# Fitting an antibody to the loops and helices of an iron-sulfur domain

A surface that mixes exposed hydrophobic side chains with acidic groups and bare backbone poses a chemical problem: a binder must cover the greasy parts without stranding polar atoms away from water. Here an antibody Fv faced such a site on a 2Fe-2S iron-sulfur cluster binding domain-containing protein. All structures and binding outcomes were computed rather than measured, and may be mistaken.

Target sequence: MPSIFFVEPDGTEQQVDVEPGTSVMMAAQQHGIEGIVADCGGACSCATCHVYVEERLQGRFAPVGSFEDELLDTTACERLPNSRLSCQLTMSDETDGVRIEVPESQM

Starting antibody: VH: DVQLQQSGAELVRPGASVKLSCKASGYEFTFAVFHWVKQTPVHGLEWIGAIHIENGITAYSQKFKGKATKTADKSSSTAYMELRSLTSEDSAVYYCTIMNFGGMESNYWGQGTLVTVSS VL: DIVMTQSPKSMSMSVGERVTLSCKASENVYNALSWYQQKPEQSPKLLIYGISNRHTGVPDRFTGSGSATDFTLTLSSVQAEDLADYYCGQHYELPPTFGAGTKLELK

The predicted pose of the binder on its target:
Amino acid sequence: MPSIFFVEPDGTEQQVDVEPGTSVMMAAQQHGIEGIVADCGGACSCATCHVYVEERLQGRFAPVGSFEDELLDTTACERLPNSRLSCQLTMSDETDGVRIEVPESQM
Amino acid sequence: DVQLQQSGAELVRPGASVKLSCKASGYEFTFAVFHWVKQTPVHGLEWIGAIHIENGITAYSQKFKGKATKTADKSSSTAYMELRSLTSEDSAVYYCTIMNFGGMESNYWGQGTLVTVSS
Amino acid sequence: DIVMTQSPKSMSMSVGERVTLSCKASENVYNALSWYQQKPEQSPKLLIYGISNRHTGVPDRFTGSGSATDFTLTLSSVQAEDLADYYCGQHYELPPTFGAGTKLELK
């Protein structure tokens, strides 16, 4: 089972193991990761699912499409080159061990 | 329970404008992104655009730039869409939706607003 | 724009029959493929997201499959309440686009 390492703003790191095909957002929801989907009532492609992906493994995920690219500009947190919407990050054996940084809450 | 309540049916003349509303209730959505979708028998479902309720940032389909203007009122959890310079091609059912492409519980659609443009 | 082509346009079925609906994208949409059900005089409802994941409450007789540009929705045993229009949609590229739909009717 591929692993995700969530790094929260306070430096807390949590390892989560998931079935291939699980999105990073779903993994975060299932394991109670703070700062992701704090308000799941919005589209998952908004600020509540924004994360920073470890640069080393960015290329192992599907490329950023123009829909995600447009919506990333609506995030509550600073957009960086490694910004992704966690609902668009599908885990596989090729993404095993990826570190995902959770942005600071904007509340 | 979460509901998206849309404004009532509109019968309007060509050249006029109409402002549609979509109010979320049953849960406050601080970071909600409201999407608008047009449905006609000829073109099926067409995405118009989206608006972020908190900060008012918008995205539009190129086809609908200049036709549709989206606004939001954060305090009332209400999204608005104004359609201008109406023609018969604008006759449709218009949905507001909070689409969750990751399949979370937050996939909600309003009941739709019928807009009929007739002379 | 990515064109989503659905077939057949309509089909008549008896309760209990197996149904396969086709959806083809004009370009690779990766995992950004969803299926929607719309019953008469109702709003669309999400059935399947990420190609093959059932939305909460969707019966397991609905199965999504495919990859890249070719996708299918399969009903293993059609029930009376499954009579509806079925749409596929992509949200990889702006604008998100939908197929023209397949109408499922009783014989």

Numbering runs sequentially along each chain, without an antibody scheme. Antibody residues carry the prefix VH or VL, and unprefixed residues belong to the target. Each step mutated the running best, initially the starting antibody, and was compared with it.

## The F67 helix and its neighbours

Step 1 combined VH I57→F and VH N100→A. The isoleucine, in CDR-H2, had rested on T74, and the asparagine, in CDR-H3, on C44. Predicted binding was about the same, so neither was kept. The new ring reached E70 and L71 as well as T74, but the alanine lost C44 and other VH contacts with the helix disappeared. Gains and losses may have cancelled.

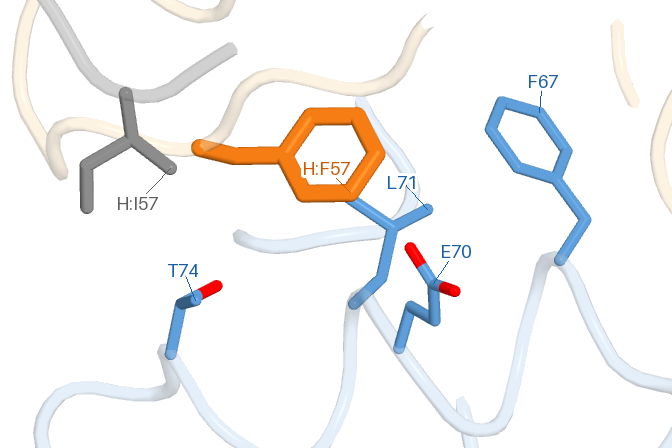
VH I57→F beside F67, E70, L71 and T74, with the old binder laid onto the new pose, the old side chain gray, the new one orange and target residues blue. In every panel, a dashed line is a polar contact in that particular model; only those that persist from model to model count as bonds in the text.

Step 2 made VH F29→L, VH M99→L, VL Y92→Q and VL P96→N. VH F29 had no steady contact, and VH M99 grazed C44. In CDR-L3, the tyrosine lay along P63, V64 and G65, while the proline met F67. The variant was predicted to bind far worse. No reliable pose emerged, so lost tyrosine packing or altered loop shape could only be suspected.

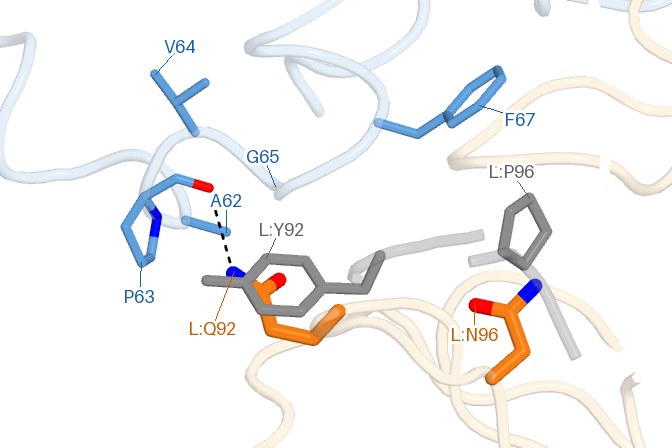
VL Y92→Q and VL P96→N near P63, V64, G65 and F67.

Step 3 introduced VL Y30→W, VL A32→T, VL Y49→R and VL L94→F. VL Y30 had covered A62 and P63, VL A32 and the framework's VL Y49 had brushed Q88 and M26 respectively, and VL L94 had met S66, F67 and E70. The modelled interface deteriorated. The replacements kept those partners, but the pose shifted, perhaps to accommodate their added bulk.

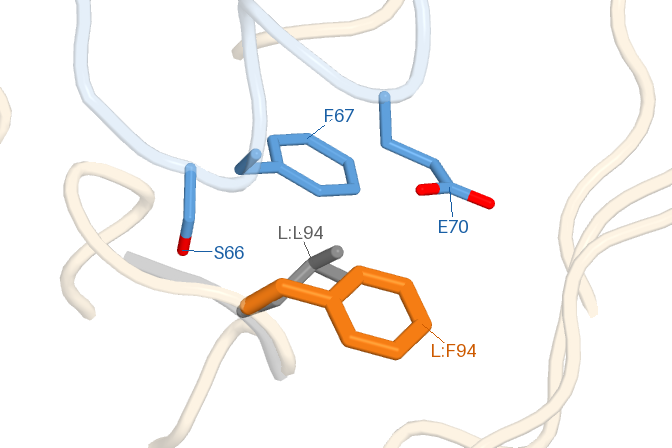
VL L94→F beside S66, F67 and E70.

Step 4 paired VH E54→Y, at a CDR-H2 position without steady contact, with VL P96→F, where proline touched F67. Predicted binding became much weaker. The antibody could not be placed with confidence, leaving no contacts to explain the result or separate the mutations.

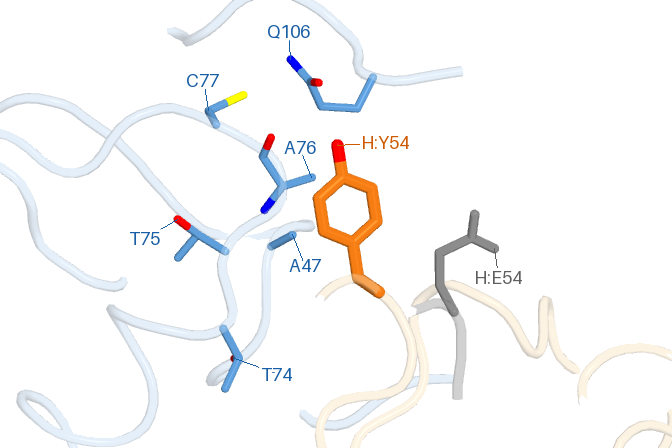
VH E54→Y near A47, T74, A76 and Q106, with the variant laid onto the earlier design's pose.

## CDR-H1 and the surface around T48

Step 5 tried VH E54→Y with VH F31→N, replacing a ring that lay against D39, T48, Q106 and M107. The modelled interface was about as good as before, and the running best stood. The asparagine only skimmed D39 and C46, and the tyrosine found no steady partner. The contacts did not explain why losing so much packing cost so little.

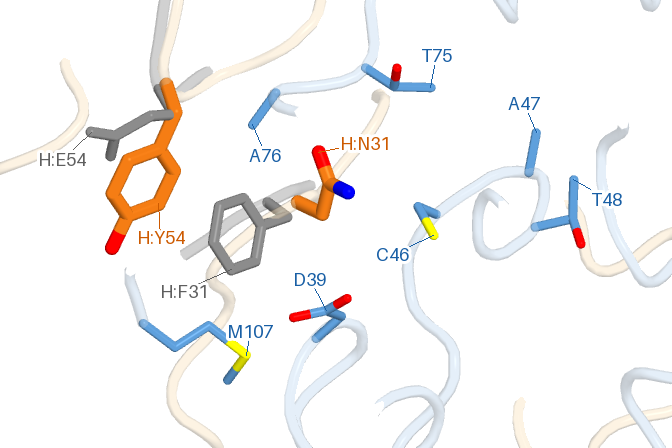
VH F31→N and VH E54→Y with D39, C46, T48, A76 and M107.

Step 6 comprised VH T30→N, VH F31→Y, VL Y30→F and VL Y92→N. The threonine had grazed M107 beside the VH F31 patch, while the tyrosines together covered A62 through G65. This design was predicted to bind more weakly. VH N30 brushed D39, VH Y31 retained T48 and M107, and VL F30 kept A62 and P63. VL N92 preserved its backbone hydrogen bonds but lost P63 through G65, a plausible cost of removing a broad ring.

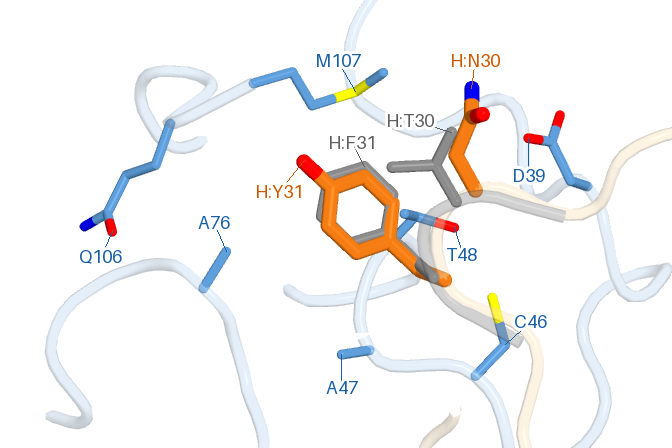
VH F31→Y and VH T30→N near D39, T48, Q106 and M107.

Step 7 brought VH F29→V, VH A32→G, VH H35→F and VH N55→D. The first two positions lacked steady contacts, and the others lightly touched F67 and T74 respectively. Binding was predicted to be worse. Although VH F35 now pressed against F67, the pose moved and VH F31 left T48 and Q106. Shrinking residues that may support CDR-H1 could have unsettled the loop.

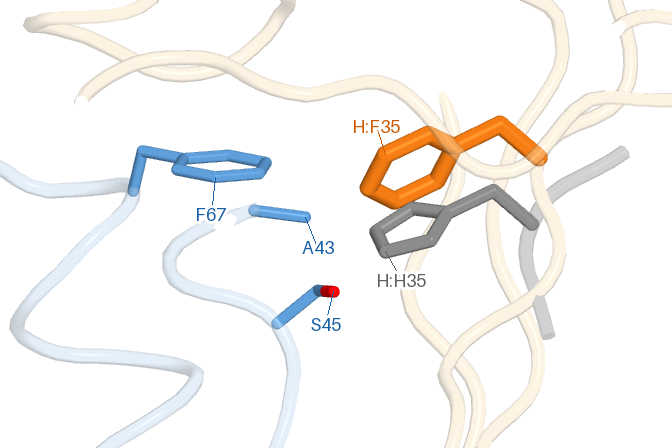
VH H35→F with A43, S45 and F67.

## CDR-H3 and CDR-L3

Step 8 joined VH S106→Q to VL H91→E. The serine had skimmed G42, and the histidine had leaned on F67. The pair was predicted to bind more weakly. Glutamine grazed G41 and glutamate still met F67, where a carboxylate may have paid to shed water without finding a polar partner.

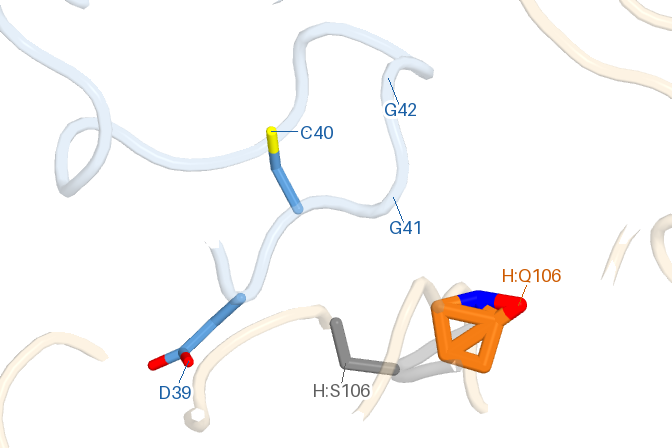
VH S106→Q beside D39, C40, G41 and G42.

Step 9 made VH M104→S and VL H91→G, replacing the methionine on M25, M26 and Q29 and the histidine on F67. The modelled interface deteriorated. Serine barely reached C44, and glycine barely reached F67. Lost packing or a looser CDR-L3 could have contributed, though neither mutation was isolated.

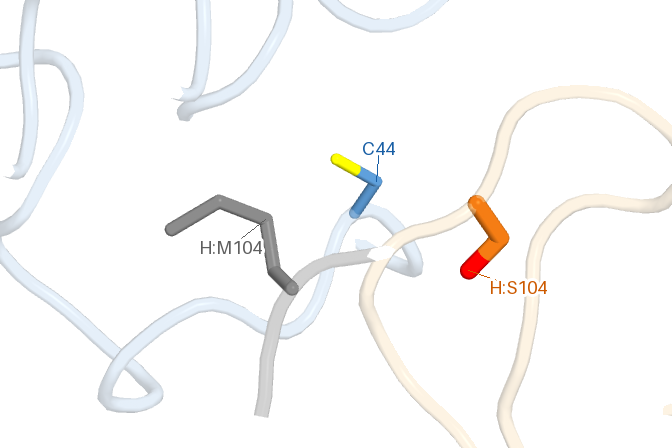
VH M104→S near C44, with the old binder laid onto the new pose.

Step 10 combined VH I57→F, VL E93→N, VL L94→I and VL P96→F. VH I57 had touched T74, VL E93 had brushed S66 and F67, VL L94 had met S66, F67 and E70, and VL P96 had rested on F67. The variant was predicted to bind more tightly and became the running best.

VL N93 hydrogen-bonded to the side chain and backbone of S66. VL I94, VL F96 and VH F57 gathered around F67, joined by VH A50 and VH A59. VH F57 also spanned E70, L71 and T74, and VH N55 gained a hydrogen bond to T74. A hydrophobic pocket with polar anchors probably suited this helix. Both phenylalanine mutations had appeared in discarded variants, suggesting that their companions mattered.

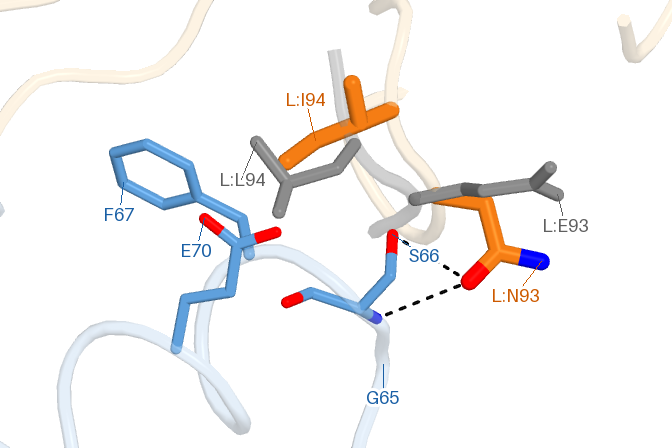
VL L94→I and VL E93→N beside G65, S66, F67 and E70.

Step 11 tested VH M104→G and VL N93→D. The methionine now lay on M25, M26, G42 and C44, while the asparagine bonded to S66. Predicted binding hardly changed, and neither was adopted. Aspartate, also a hydrogen-bond acceptor, held S66. Glycine lost the packing, perhaps offset by new bonds from VH S106 and VL Y92 to the backbone of G41 and V64 respectively.

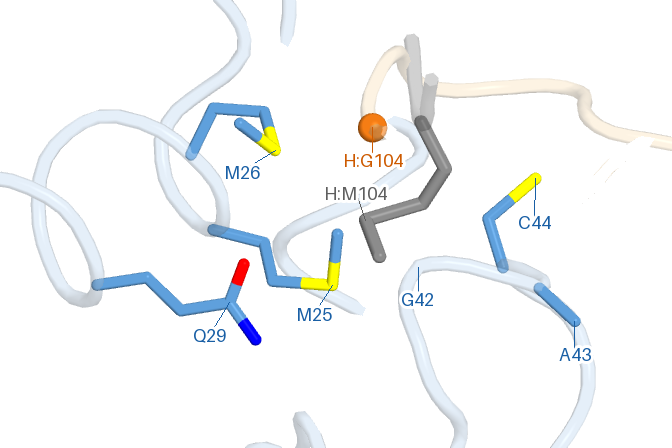
VH M104→G near M25, M26, G42 and C44.

Step 12 introduced VH G102→V, VH G103→N, VH S106→D and VL Y92→E. Both glycines had grazed C44, the serine had bonded to the G42 backbone, and the tyrosine had covered P63 through G65. The modelled interface deteriorated sharply. With no dependable pose, the cause stayed uncertain. Replacing glycines might have crowded CDR-H3, and added acids might have been unwelcome on an acidic target.

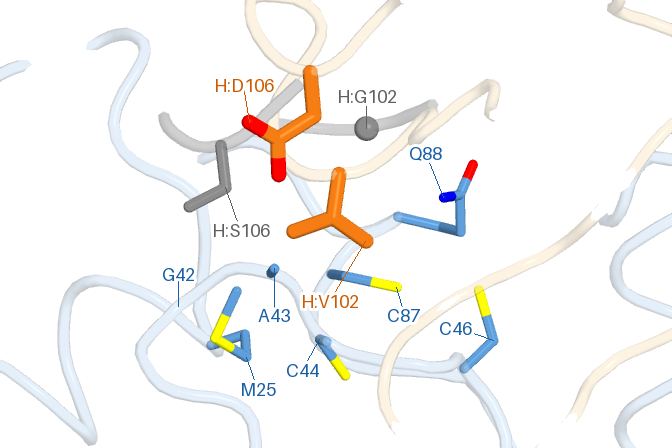
VH G102→V and VH S106→D with M25, G42, C44, C87 and Q88.

## The rim and the surface around Q88

Step 13 paired VH F31→N with VH F57→K. The first ring had contacted D39, C46, T48 and M107, and the second F67, E70, L71 and T74. The design was predicted to bind worse. Asparagine retained C46 and T48, while lysine kept E70 and T74 but lost F67 and L71. The neighbouring VH N55 bond also vanished. Since VH F31→N had been tolerated in step 5, lysine was the likelier cause, despite the nearby acid.

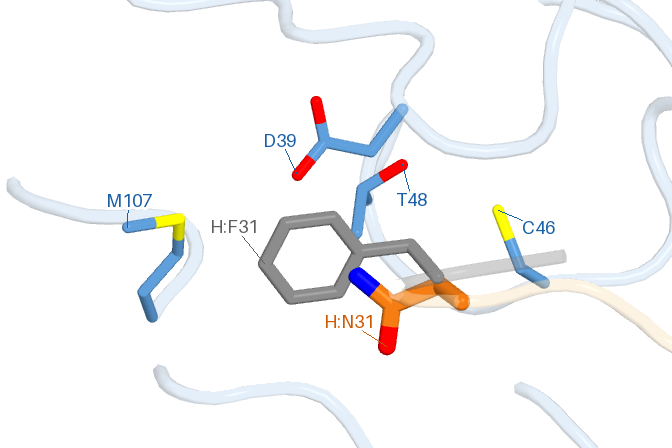
VH F31→N beside D39, C46, T48 and M107.

Step 14 made VH F31→Y, VH M104→L, VL Y30→V and VL N53→H. The old residues had respectively covered the T48 patch, met the M25 patch, rested on A62 and P63, and grazed G21. Much weaker binding was predicted. Tyrosine lost C46, leucine traded C44 for G41, valine lost P63, and histidine settled against G21. VL N31 also stopped packing against T90. These modest changes did not readily explain so large a decline.

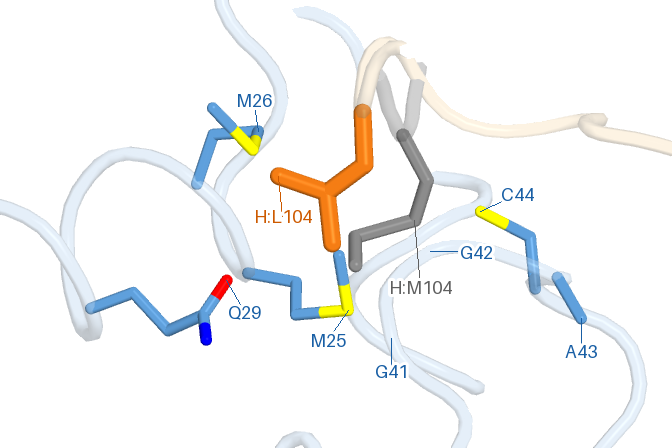
VH M104→L near M25, M26, G41, G42 and C44.

Step 15 combined VH N100→A and VL A32→N, at positions then lacking steady target contacts. The modelled interface improved, and both entered the running best. VL N32, in CDR-L1, hydrogen-bonded to Q88. The alanine made no steady contact, but VH F101 gained E68 and C87, and VH G103 formed a backbone-to-backbone hydrogen bond with C87. The new amide plausibly supplied a missing polar partner while CDR-H3 settled closer, although the credit belonged to the pair.

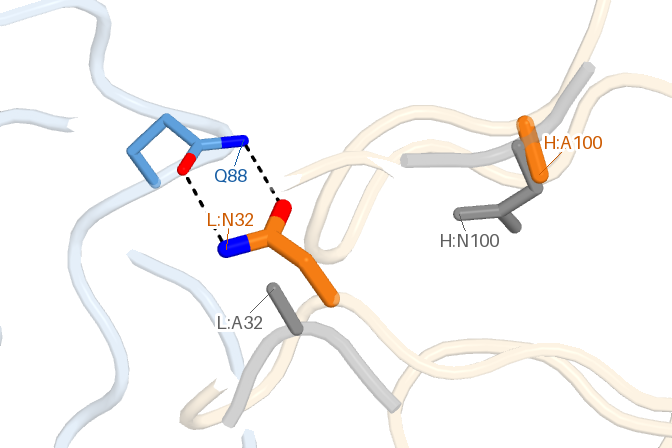
VL A32→N and VH N100→A with Q88.

Step 16 brought VH V33→Y, VH S106→L, VL N32→L and VL N53→Q. VH V33 had skimmed C44, S45, F67 and L71, and VL N53 had brushed G21. VH S106 had hydrogen-bonded to the A43 backbone, and VL N32 to Q88. The variant was predicted to bind far more weakly. Tyrosine pressed on A47, F67 and L71, the pose shifted, and VH F57 and VH F101 lost F67. Neither leucine preserved its predecessor's hydrogen bond. Crowding and lost polar anchors probably both contributed.

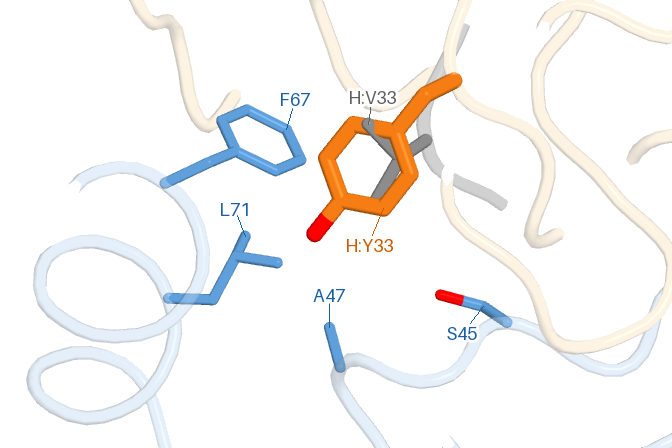
VH V33→Y beside S45, A47, F67 and L71.

## The VH contacts from M25 to T74

Step 17 tried VH F57→Y and VH M104→Q. The ring had lain along the F67 helix, and the methionine on M25, C44 and C46. Predicted binding stayed roughly level, leaving the running best in place. Tyrosine hydrogen-bonded to E70 but lost F67, while glutamine lay against M25, C44 and C87. Similar side-chain sizes may have allowed an even exchange.

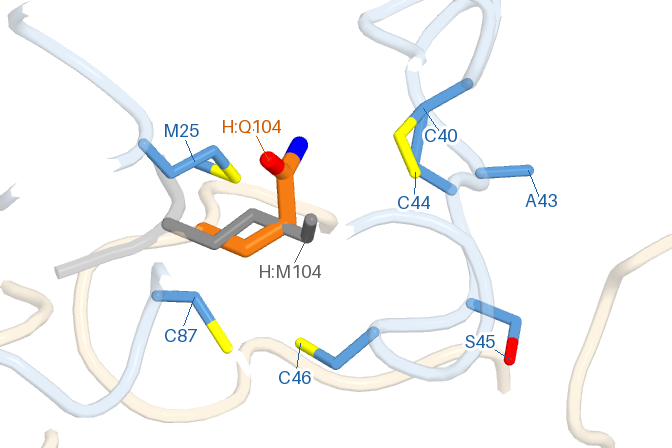
VH M104→Q near M25, C44, C46 and C87.

Step 18 comprised VH Y27→W, VH F101→A, VH G103→Y and VL N93→F. VH Y27 had no steady contact, whereas VH F101 touched C46, F67, E68, C87 and Q88. The glycine bonded to C87 and the asparagine to S66. The result was predicted to bind worse. Tryptophan found no partner, alanine only grazed Q88, tyrosine exchanged the C87 bond for packing on M25, and phenylalanine merely brushed S66. Rings added elsewhere apparently could not replace the central ring and the hydrogen bonds.

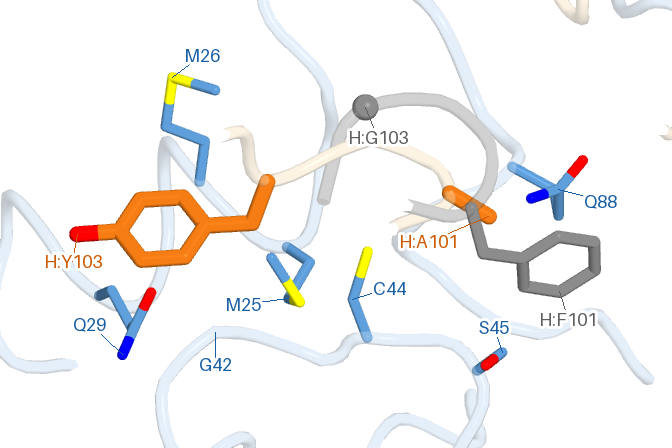
VH F101→A and VH G103→Y with M25, M26, C44 and Q88.

## The whole interface

The overall best came from step 15 and carried VH I57→F, VH N100→A, VL A32→N, VL E93→N, VL L94→I and VL P96→F. It was predicted to bind far better than the starting antibody, with moderate confidence in its modelled interface.

Final antibody: VH: DVQLQQSGAELVRPGASVKLSCKASGYEFTFAVFHWVKQTPVHGLEWIGAIHIENGFTAYSQKFKGKATKTADKSSSTAYMELRSLTSEDSAVYYCTIMAFGGMESNYWGQGTLVTVSS VL: DIVMTQSPKSMSMSVGERVTLSCKASENVYNNLSWYQQKPEQSPKLLIYGISNRHTGVPDRFTGSGSATDFTLTLSSVQAEDLADYYCGQHYNIPFTFGAGTKLELK

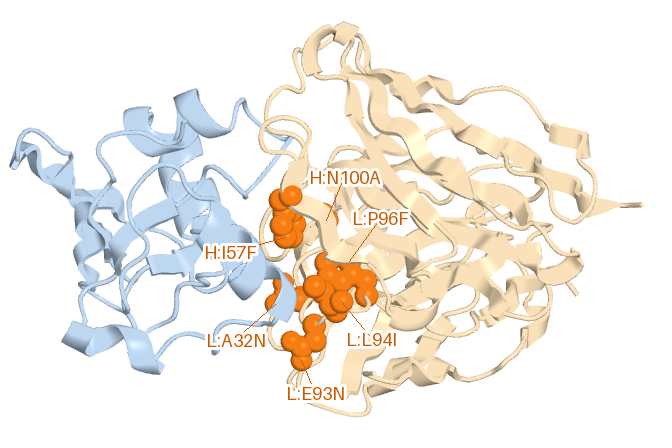
The final complex, with the target pale blue, the antibody pale orange and side chains that differ from the start as orange spheres.

The predictions favored a hydrophobic enclosure for F67, built from rings at VH 57, VH 101 and VL 96 and isoleucine at VL 94. Around it they favored compact hydrogen-bonding side chains: asparagine or aspartate at VL 93 for S66, asparagine at VL 32 for Q88 and at VH 55 for T74, and serine at VH 106 for the backbone near A43. Tyrosines at VL 30 and VL 92 covered A62 through G65, while alanine at VH 100 and glycines at VH 102 and VH 103 accompanied a close approach to C87. VH 31 and VH 104 tolerated some replacements despite their extensive packing.

Because mutations came in groups, these preferences remained inferences. The predictions disfavored combinations that put charge beside F67 at VH 57 or VL 91, removed the ring at VL 92 or VH 101, added bulk at VH 33 or the CDR-H3 glycines, or replaced the polar anchors with hydrophobic side chains.